Biochemist: The target is a bacterial HicA family toxin, from a type II toxin-antitoxin system: MARLPVCSGEEAVRAFVRAGWQLARQKGSHLSLTKPGNPNVLTVPLHRELDRGLLRALIRKAGLTVEEFEKLLR

The starting antibody Fv is: VH: QVQLVESGGGVVQPGRSLRLSCAASGFSVSKHDIHWVRQAPGKGLEWVALINYIAGQKYYADSVKGRFTISRDNSKNTVYLQVNTLRAEDTALYYCARLRDGDGDDSPGGFAYWGQGTLVTVSS VL: QSVLTQPPSVSAAPGQMVTISCSGSSSNLRDEPVSWYQHLPGTAPKLLIYDNNKRASGIPDRFSGSKSGTSVTLGITGLQTGDEADYYCGTKENGKLSEVFGGGTKLTVL

The predicted pose of the binder on its target:
Amino acid sequence: MARLPVCSGEEAVRAFVRAGWQLARQKGSHLSLTKPGNPNVLTVPLHRELDRGLLRALIRKAGLTVEEFEKLLR
Amino acid sequence: QVQLVESGGGVVQPGRSLRLSCAASGFSVSKHDIHWVRQAPGKGLEWVALINYIAGQKYYADSVKGRFTISRDNSKNTVYLQVNTLRAEDTALYYCARLRDGDGDDSPGGFAYWGQGTLVTVSS
Amino acid sequence: QSVLTQPPSVSAAPGQMVTISCSGSSSNLRDEPVSWYQHLPGTAPKLLIYDNNKRASGIPDRFSGSKSGTSVTLGITGLQTGDEADYYCGTKENGKLSEVFGGGTKLTVL
Repeated sequence: MARLPVCSGEEAVRAFVRAGWQLARQKGSHLSLTKPGNPNVLTVPLHRELDRGLLRALIRKAGLTVEEFEKLLR
Repeated sequence: QVQLVESGGGVVQPGRSLRLSCAASGFSVSKHDIHWVRQAPGKGLEWVALINYIAGQKYYADSVKGRFTISRDNSKNTVYLQVNTLRAEDTALYYCARLRDGDGDDSPGGFAYWGQGTLVTVSS
Repeated sequence: QSVLTQPPSVSAAPGQMVTISCSGSSSNLRDEPVSWYQHLPGTAPKLLIYDNNKRASGIPDRFSGSKSGTSVTLGITGLQTGDEADYYCGTKENGKLSEVFGGGTKLTVL
């Protein structure tokens, strides 16, 4: 996974919504997303730059490749 | 200066529709959630709907779900509330509102910005 | 949908104080920040208190908010005739993105 993009929490949320995820809950600066038919919950902090380990884990939970996620950022 | 200006209210018969507008200035609707809140005559404030700024997700009070549709046009810096299948109990002054700005990562809430309201009267 | 309950009315003389309570489901009031609004006839609602006890910009010190567990109150001291208005509490609904308001309290300054 050598080409993981740098992005904000807001940018990641937009990419996940484009992939079919839906905002379900907000607690403080953290948004939780769900997708019909997927048991995972994505919890995304609205930081200006997401921790890279966290971002990698979110992309994996979303069932996306890094390349698919990168295309959704655009 | 942050401003919100509602329009599109009027007197209509039951079952008819209106489109309410919330024109924003001094900030971008692409960067802030916009809420609708109404007040029926002699009643309190009732939250109606919101559109989330990040991804355009929409949420509705049970009393209007399936009848009202919120939408956003970023190029006009305007949020709309399509009010369909109107009933007598929908008679109210409709406000749009925005939460105060947060500090750092905190989002403490509170509607700091309101428009003047637009009146919808549902009368036979 | 959750309901926040307020007394329908309170009254006191100029210079005195009142408190206005806000009650509802314990998860709303325990877990979510509470705001208070003043609504004068013919005007838009005005934010008084946010985040339980923080005064909004331009709000005088005689307005105060508190939350202790599920005990939520707005305090107004040094009452003035201009304080005669409706007052609402508001909060998020159970960690959702939606909001809920109390039924409102009419303050009469006699």

How does it sit?

Structural biologist: Every structure and binding outcome here is computed, not measured. Numbering is sequential along each chain; H: and L: mark the antibody's heavy and light chains, and unprefixed residues are the target's.

In CDR-H2, H:Tyr53 hydrogen-bonds to Glu10, H:Ile54 packs against Glu10, Val13 and Leu46, and H:Ala55 meets Val17. H:Asn52 and H:Gln57 rest on Leu23, whose backbone hydrogen-bonds to H:Tyr59. From CDR-L3, L:Leu97 covers Leu23 and Gln26.

Biochemist: What do H:Tyr53 to His, H:Tyr59 to Met, H:Asp105 to Thr and L:Leu97 to His do to binding?

Structural biologist: They weaken predicted binding sharply, leaving no reliable pose. Methionine cannot replace the hydroxyl's bond to Leu23, and histidine puts a polar ring against that leucine; either might contribute.

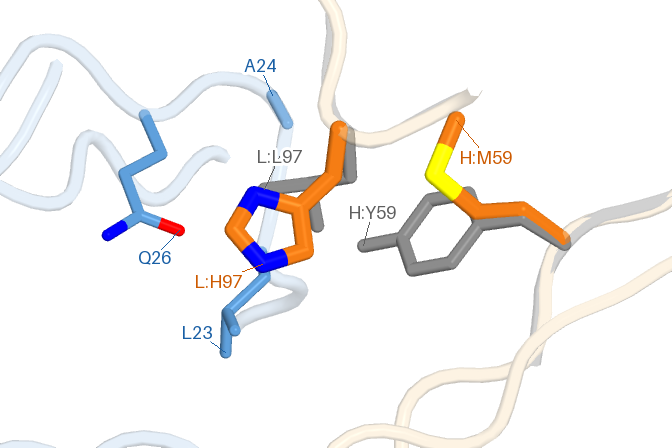
L:Leu97 to His and H:Tyr59 to Met, overlaid on the earlier pose near Leu23 and Gln26, with old side chains gray, new ones orange and target residues blue. Here and below, any dashes link polar atoms that lie close in one sampled model; only those that persist from model to model count as bonds in the text.

Biochemist: Say we engineer in H:Tyr53 to Phe, H:Ala55 to Leu and L:Asp31 to Leu. Gain, loss or no change?

Structural biologist: A large predicted loss, with uncertain docking. Phenylalanine lacks the hydroxyl that bonds to Glu10, and L:Leu31 removes a negative charge near Lys27.

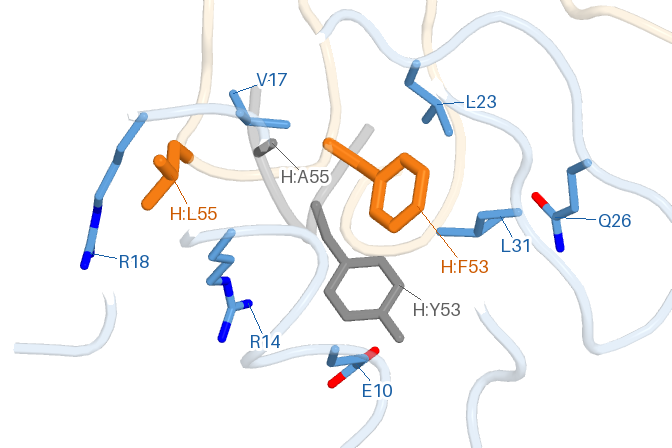
H:Tyr53 to Phe and H:Ala55 to Leu, near Glu10 and Val17.

Biochemist: Do H:Tyr59 to Trp, L:Asp31 to Gly and L:Gly95 to Asp improve or worsen binding?

Structural biologist: They worsen it in the model, and placement is doubtful. Bulky tryptophan may not reproduce tyrosine's bond to the Leu23 backbone.

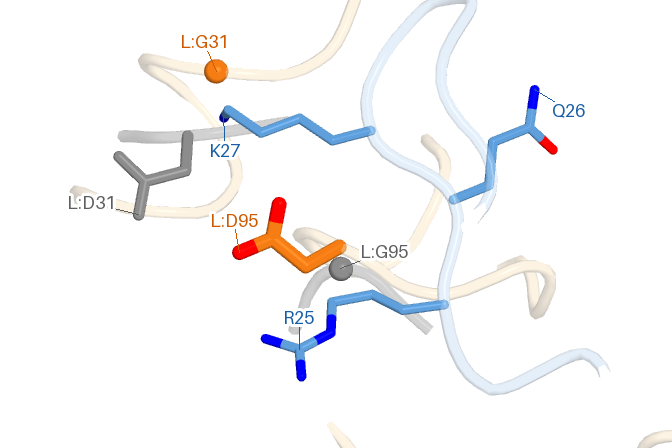
L:Gly95 to Asp and L:Asp31 to Gly, near Arg25, Gln26 and Lys27.

Biochemist: Can I order L:Asp31 to Glu, L:Gly95 to Met and L:Leu97 to Ala without losing binding?

Structural biologist: No, expect a steep drop. No pose is convincing, but alanine probably leaves Leu23 and Gln26 poorly covered.

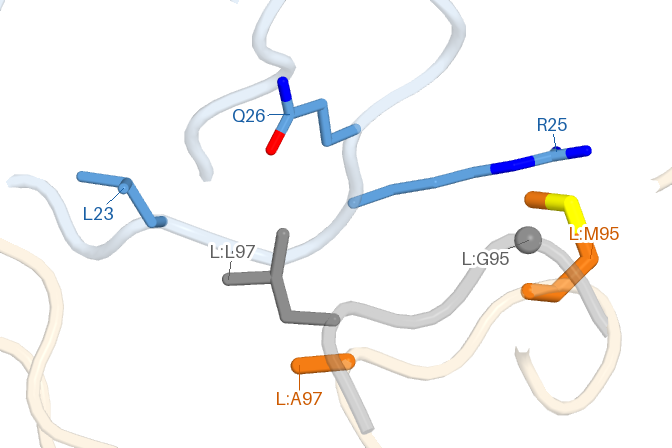
L:Leu97 to Ala and L:Gly95 to Met, overlaid on the earlier pose near Leu23, Arg25 and Gln26.

Biochemist: What about H:Tyr53 to Lys, H:Asp105 to Asn and L:Asp31 to Asn?

Structural biologist: Predicted binding weakens greatly, without a settled pose. Lysine could pair with Glu10, but all three substitutions make the binder more positive, perhaps unwelcome on this basic surface.

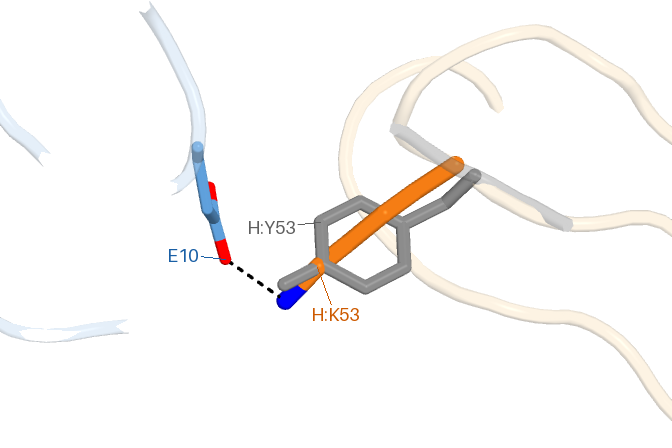
H:Tyr53 to Lys, near Glu10.

Biochemist: Say we try H:Asp33 to Asn, H:Asn52 to His and L:Pro33 to Asp. Gain or loss?

Structural biologist: A predicted gain, making this the incumbent, our best so far. H:His52 keeps asparagine's contact with Leu23, and neither position 33 touches the target consistently, so contacts offer little explanation.

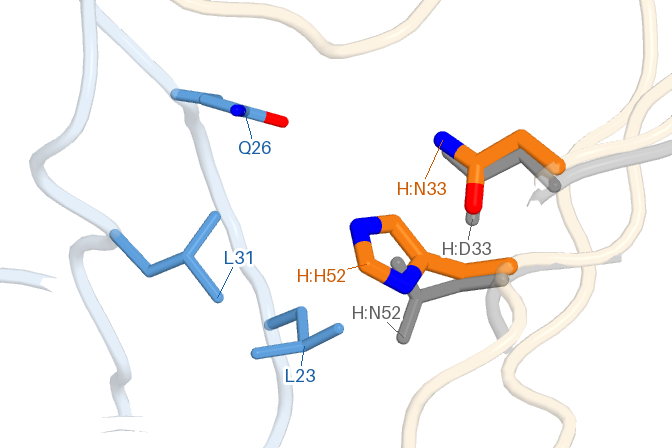
H:Asn52 to His and H:Asp33 to Asn, near Leu23, Gln26 and Leu31.

Biochemist: Do H:Tyr53 to Phe, H:Ala55 to Tyr and H:Ser107 to Gly help or hurt?

Structural biologist: They hurt badly in the prediction, and docking becomes unreliable. H:Tyr53 only grazes the incumbent's target, so a bulky ring beside Val17, or losing serine's contact with Gly28, may also matter.

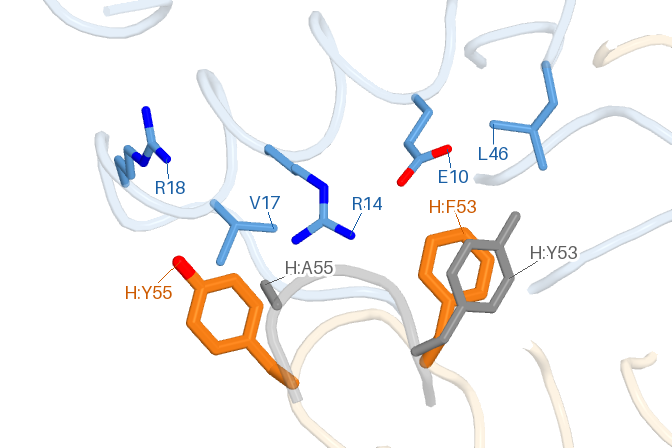
H:Ala55 to Tyr and H:Tyr53 to Phe, near Glu10, Arg14 and Val17.

Biochemist: Can I safely order H:Tyr59 to Arg, H:Pro108 to Gly, H:Gly109 to Asp and L:Lys96 to Ser?

Structural biologist: Yes, predicted binding improves, and all four carry forward. Arginine preserves the Leu23 backbone bond, though not tyrosine's packing. The other three make little direct contact, but L:Glu32 gains a salt bridge with Arg25 and L:Leu97 packs against Leu23, which may explain the gain.

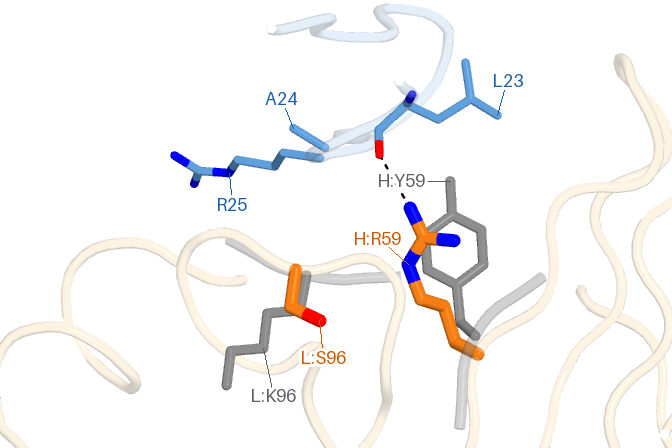
H:Tyr59 to Arg and L:Lys96 to Ser, near Leu23, Ala24 and Arg25.

Biochemist: What do L:Glu32 to Gln, L:Asp33 to Ser, L:Lys92 to Arg and L:Gly95 to Leu do?

Structural biologist: They weaken modelled binding. Neutral glutamine loses the Arg25 salt bridge, position 92 loosens on Gln26, and L:Asp31 drops its backbone bond to Lys27. This basic strand seems to favor acidic partners.

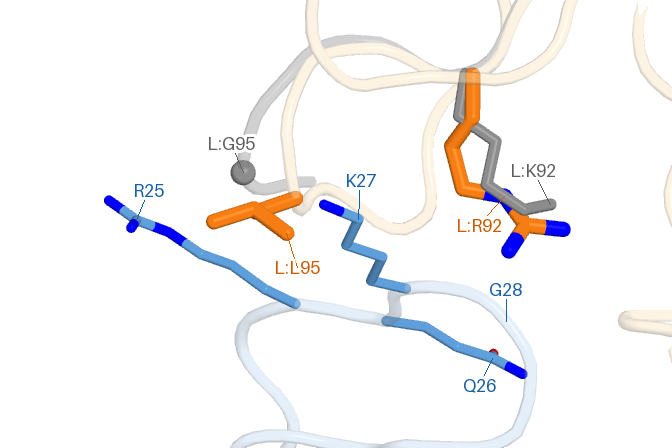
L:Gly95 to Leu and L:Lys92 to Arg near Arg25, Gln26 and Lys27, with the old binder overlaid on the new pose.

Biochemist: Suppose we make H:Tyr53 to Met, H:Ile54 to Leu, H:Asp109 to Gly and L:Leu97 to Gly. Gain or loss?

Structural biologist: A heavy predicted loss, with no dependable pose. Glycine removes the side chain spanning Leu23 through Gln26, while leucine reshapes the one wedged against Val13 and Leu46.

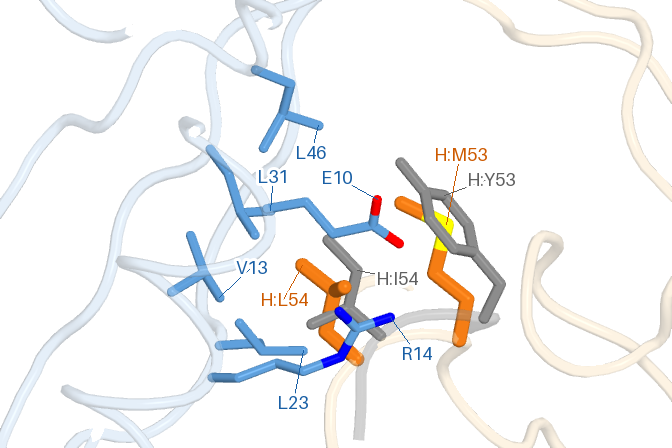
H:Ile54 to Leu and H:Tyr53 to Met, near Glu10, Val13 and Leu46.

Biochemist: Is binding better or worse with H:Tyr53 to Gln, L:Arg30 to Asp and L:Lys92 to Phe?

Structural biologist: Worse, as computed. Glutamine only brushes Glu10, phenylalanine loses lysine's contact with Gln26, and H:Ala55 leaves Val17. New bonds from H:Asn33 to Gln26 and L:Asp33 to Lys27 apparently cannot compensate.

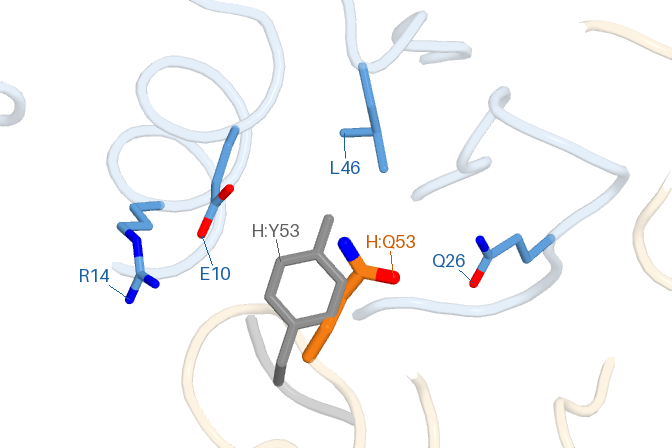
H:Tyr53 to Gln, near Glu10, Arg14 and Leu46.

Biochemist: Can I order H:Ala55 to Tyr, H:Arg59 to Tyr and H:Gly104 to Leu without worry?

Structural biologist: No, predicted binding drops. The Val17 contact and Leu23 backbone bond both survive, and leucine just reaches His47, so the cause is unclear.

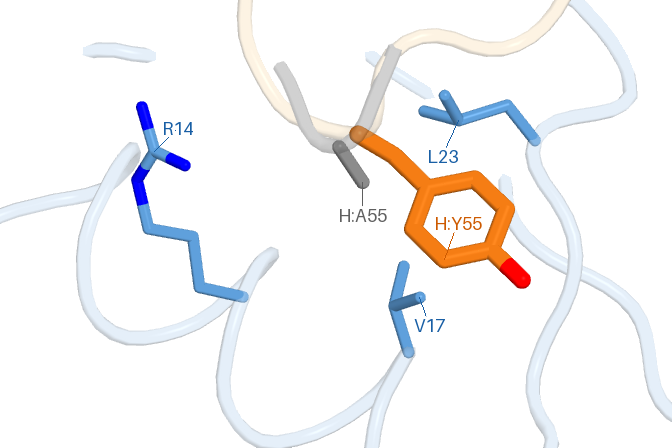
H:Ala55 to Tyr, near Arg14 and Val17.

Biochemist: What happens with H:Ile54 to Phe, L:Asp33 to Leu and L:Lys92 to Leu?

Structural biologist: Predicted binding falls steeply, and the pose is uncertain. Phenylalanine may crowd isoleucine's niche between Val13 and Leu46, while leucine replaces the lysine lying against Gln26.

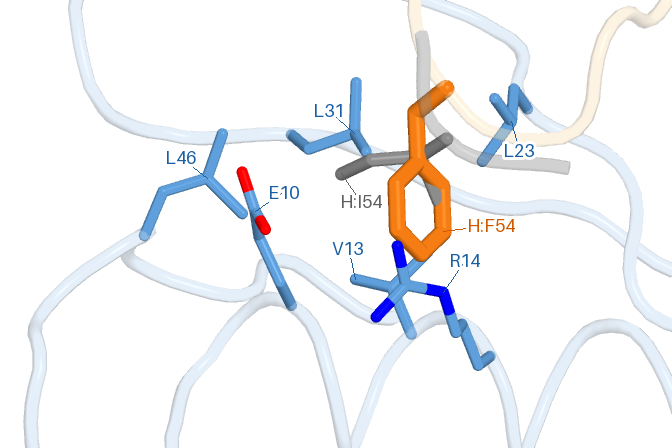
H:Ile54 to Phe, near Glu10, Val13 and Leu46.

Biochemist: Say we introduce H:Tyr53 to Thr, H:Gly104 to Pro, L:Asp31 to Phe and L:Asn94 to Ile. Which way does it go?

Structural biologist: Far down in the model, with no trustworthy placement. Threonine may fall short of Glu10, proline constrains CDR-H3, and two greasy side chains replace polar ones near Arg25 and Lys27.

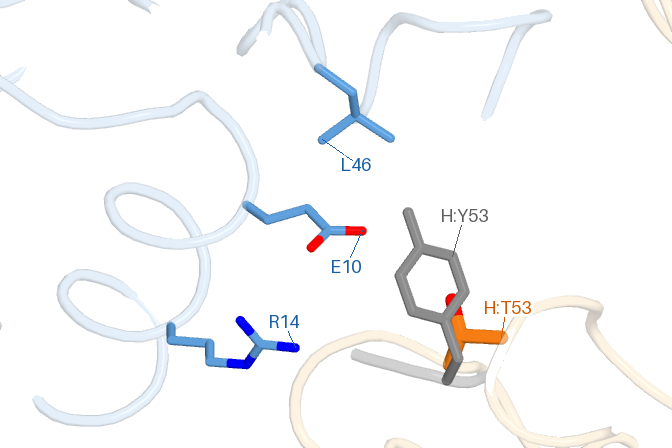
H:Tyr53 to Thr, near Glu10, Arg14 and Leu46.

Biochemist: Do H:Tyr53 to Gln, H:Ala55 to Met and L:Ser96 to Lys improve or worsen binding?

Structural biologist: They improve it greatly in the prediction, giving a new incumbent. Flexible methionine reaches Arg14 as well as Val17, while glutamine and lysine touch only lightly. H:Ile54 trades Leu46 for Leu23, H:Asn33 bonds to Gln26 and H:Asp109 to the Gly28 backbone, though L:Asp31 loses its Lys27 bond. Methionine is a plausible contributor, but no round isolates it.

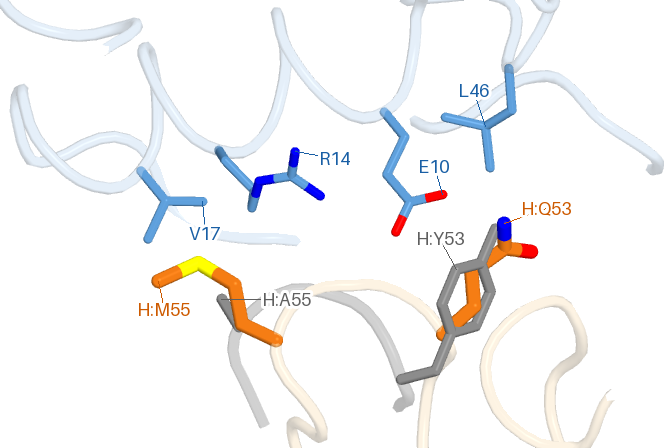
H:Tyr53 to Gln and H:Ala55 to Met, near Glu10, Arg14 and Val17.

Biochemist: Can I order H:Ile54 to Val, H:Gln57 to Tyr, H:Arg59 to Ile and L:Gly95 to Asp and keep binding?

Structural biologist: No, expect a large drop. Isoleucine's side chain cannot hydrogen-bond to the Leu23 backbone, and valine touches Leu46 instead of Leu23, although tyrosine stays on Leu23. H:Asp109 also releases Gly28, and L:Lys92 leaves Gln26.

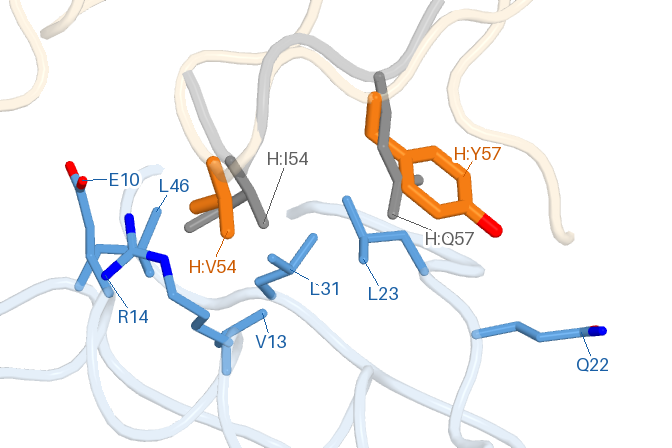
H:Ile54 to Val and H:Gln57 to Tyr, near Val13, Leu23 and Leu46.

Biochemist: What do H:Arg59 to Pro, H:Ser107 to Glu, H:Asp109 to Gly and L:Leu97 to Asn do?

Structural biologist: They severely weaken predicted binding and leave docking unresolved. Proline and glycine remove side chains bonded to the backbone at Leu23 and Gly28, and polar asparagine probably covers the strand less well than leucine.

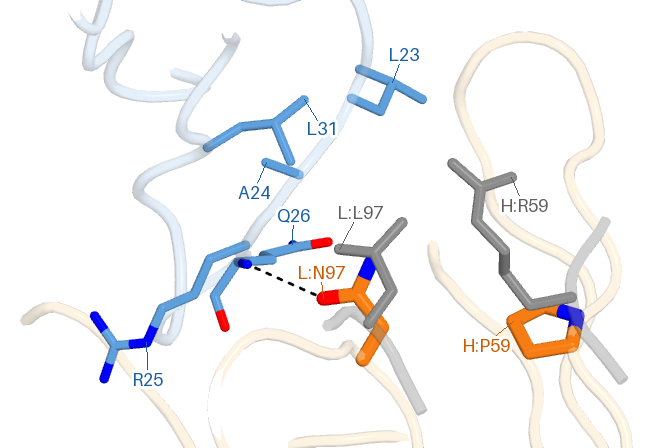
L:Leu97 to Asn and H:Arg59 to Pro, near Leu23 through Gln26.

Biochemist: Say we engineer H:Gly104 to Pro, L:Asn52 to Gly and L:Leu97 to Phe. Gain or loss?

Structural biologist: A large predicted loss. Phenylalanine adds Leu31 packing and a backbone bond to Ala24, yet H:Ile54 leaves Leu23. Arg25 loses its bonds to L:Asp31 and L:Glu32, pairing with L:Asp33 but also facing positively charged L:Arg30. L:Glu32 bonds to Lys27 instead. The larger ring may upset this network, though proline and glycine, both out of contact, could act indirectly.

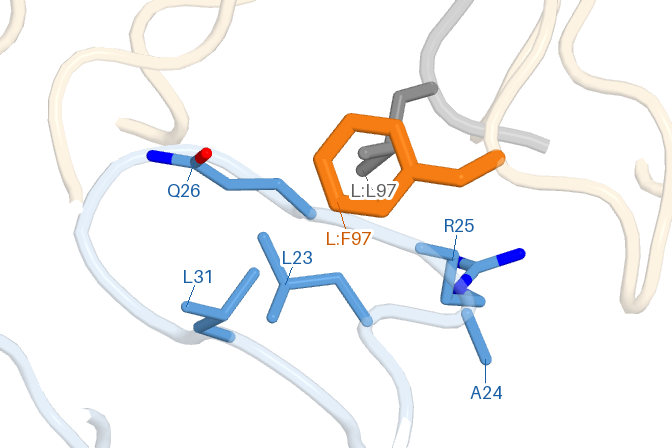
L:Leu97 to Phe, near Leu23, Ala24, Arg25 and Leu31.

Biochemist: Which design comes out best?

Structural biologist: The one from the round introducing H:Met55, predicted to bind far better than the start, with a confident interface: VH: QVQLVESGGGVVQPGRSLRLSCAASGFSVSKHNIHWVRQAPGKGLEWVALIHQIMGQKRYADSVKGRFTISRDNSKNTVYLQVNTLRAEDTALYYCARLRDGDGDDSGDGFAYWGQGTLVTVSS VL: QSVLTQPPSVSAAPGQMVTISCSGSSSNLRDEDVSWYQHLPGTAPKLLIYDNNKRASGIPDRFSGSKSGTSVTLGITGLQTGDEADYYCGTKENGKLSEVFGGGTKLTVL

It carries H:Asn33, H:His52, H:Gln53, H:Met55, H:Arg59, H:Gly108, H:Asp109 and L:Asp33, with L:Lys96 restored.

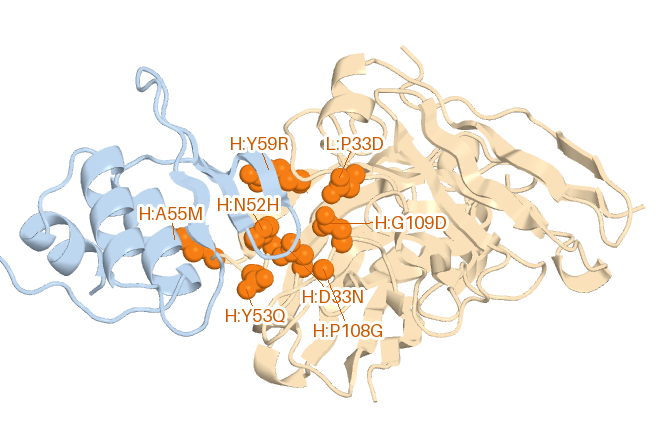
The final complex, with the target pale blue, the binder pale orange and side chains that differ from the start as orange spheres.

Biochemist: So what does this target want?

Structural biologist: The predictions favor aliphatic packing: H:Ile54 on Glu10, Val13 and Leu23, H:Met55 on Arg14 and Val17, and L:Leu97 along Leu23 through Gln26. Around that, they favor hydrogen-bonding side chains: H:Arg59 to the Leu23 backbone, H:Asn33 and H:His52 to Gln26, H:Asp106 to His47, and H:Asp109 to the Gly28 backbone. Acids meet the basic rim, with L:Glu32 on Arg25, L:Asp33 on Lys27 and H:Asp105 on Arg48.

Substitutions always come in groups, so individual blame is an inference. Still, the predictions argue against replacing H:Ile54, L:Leu97 or L:Lys92, stripping the CDR-L1 acids, or putting a nonpolar residue at heavy-chain position 59. At heavy-chain position 53, only tyrosine and glutamine appear in confidently docked designs.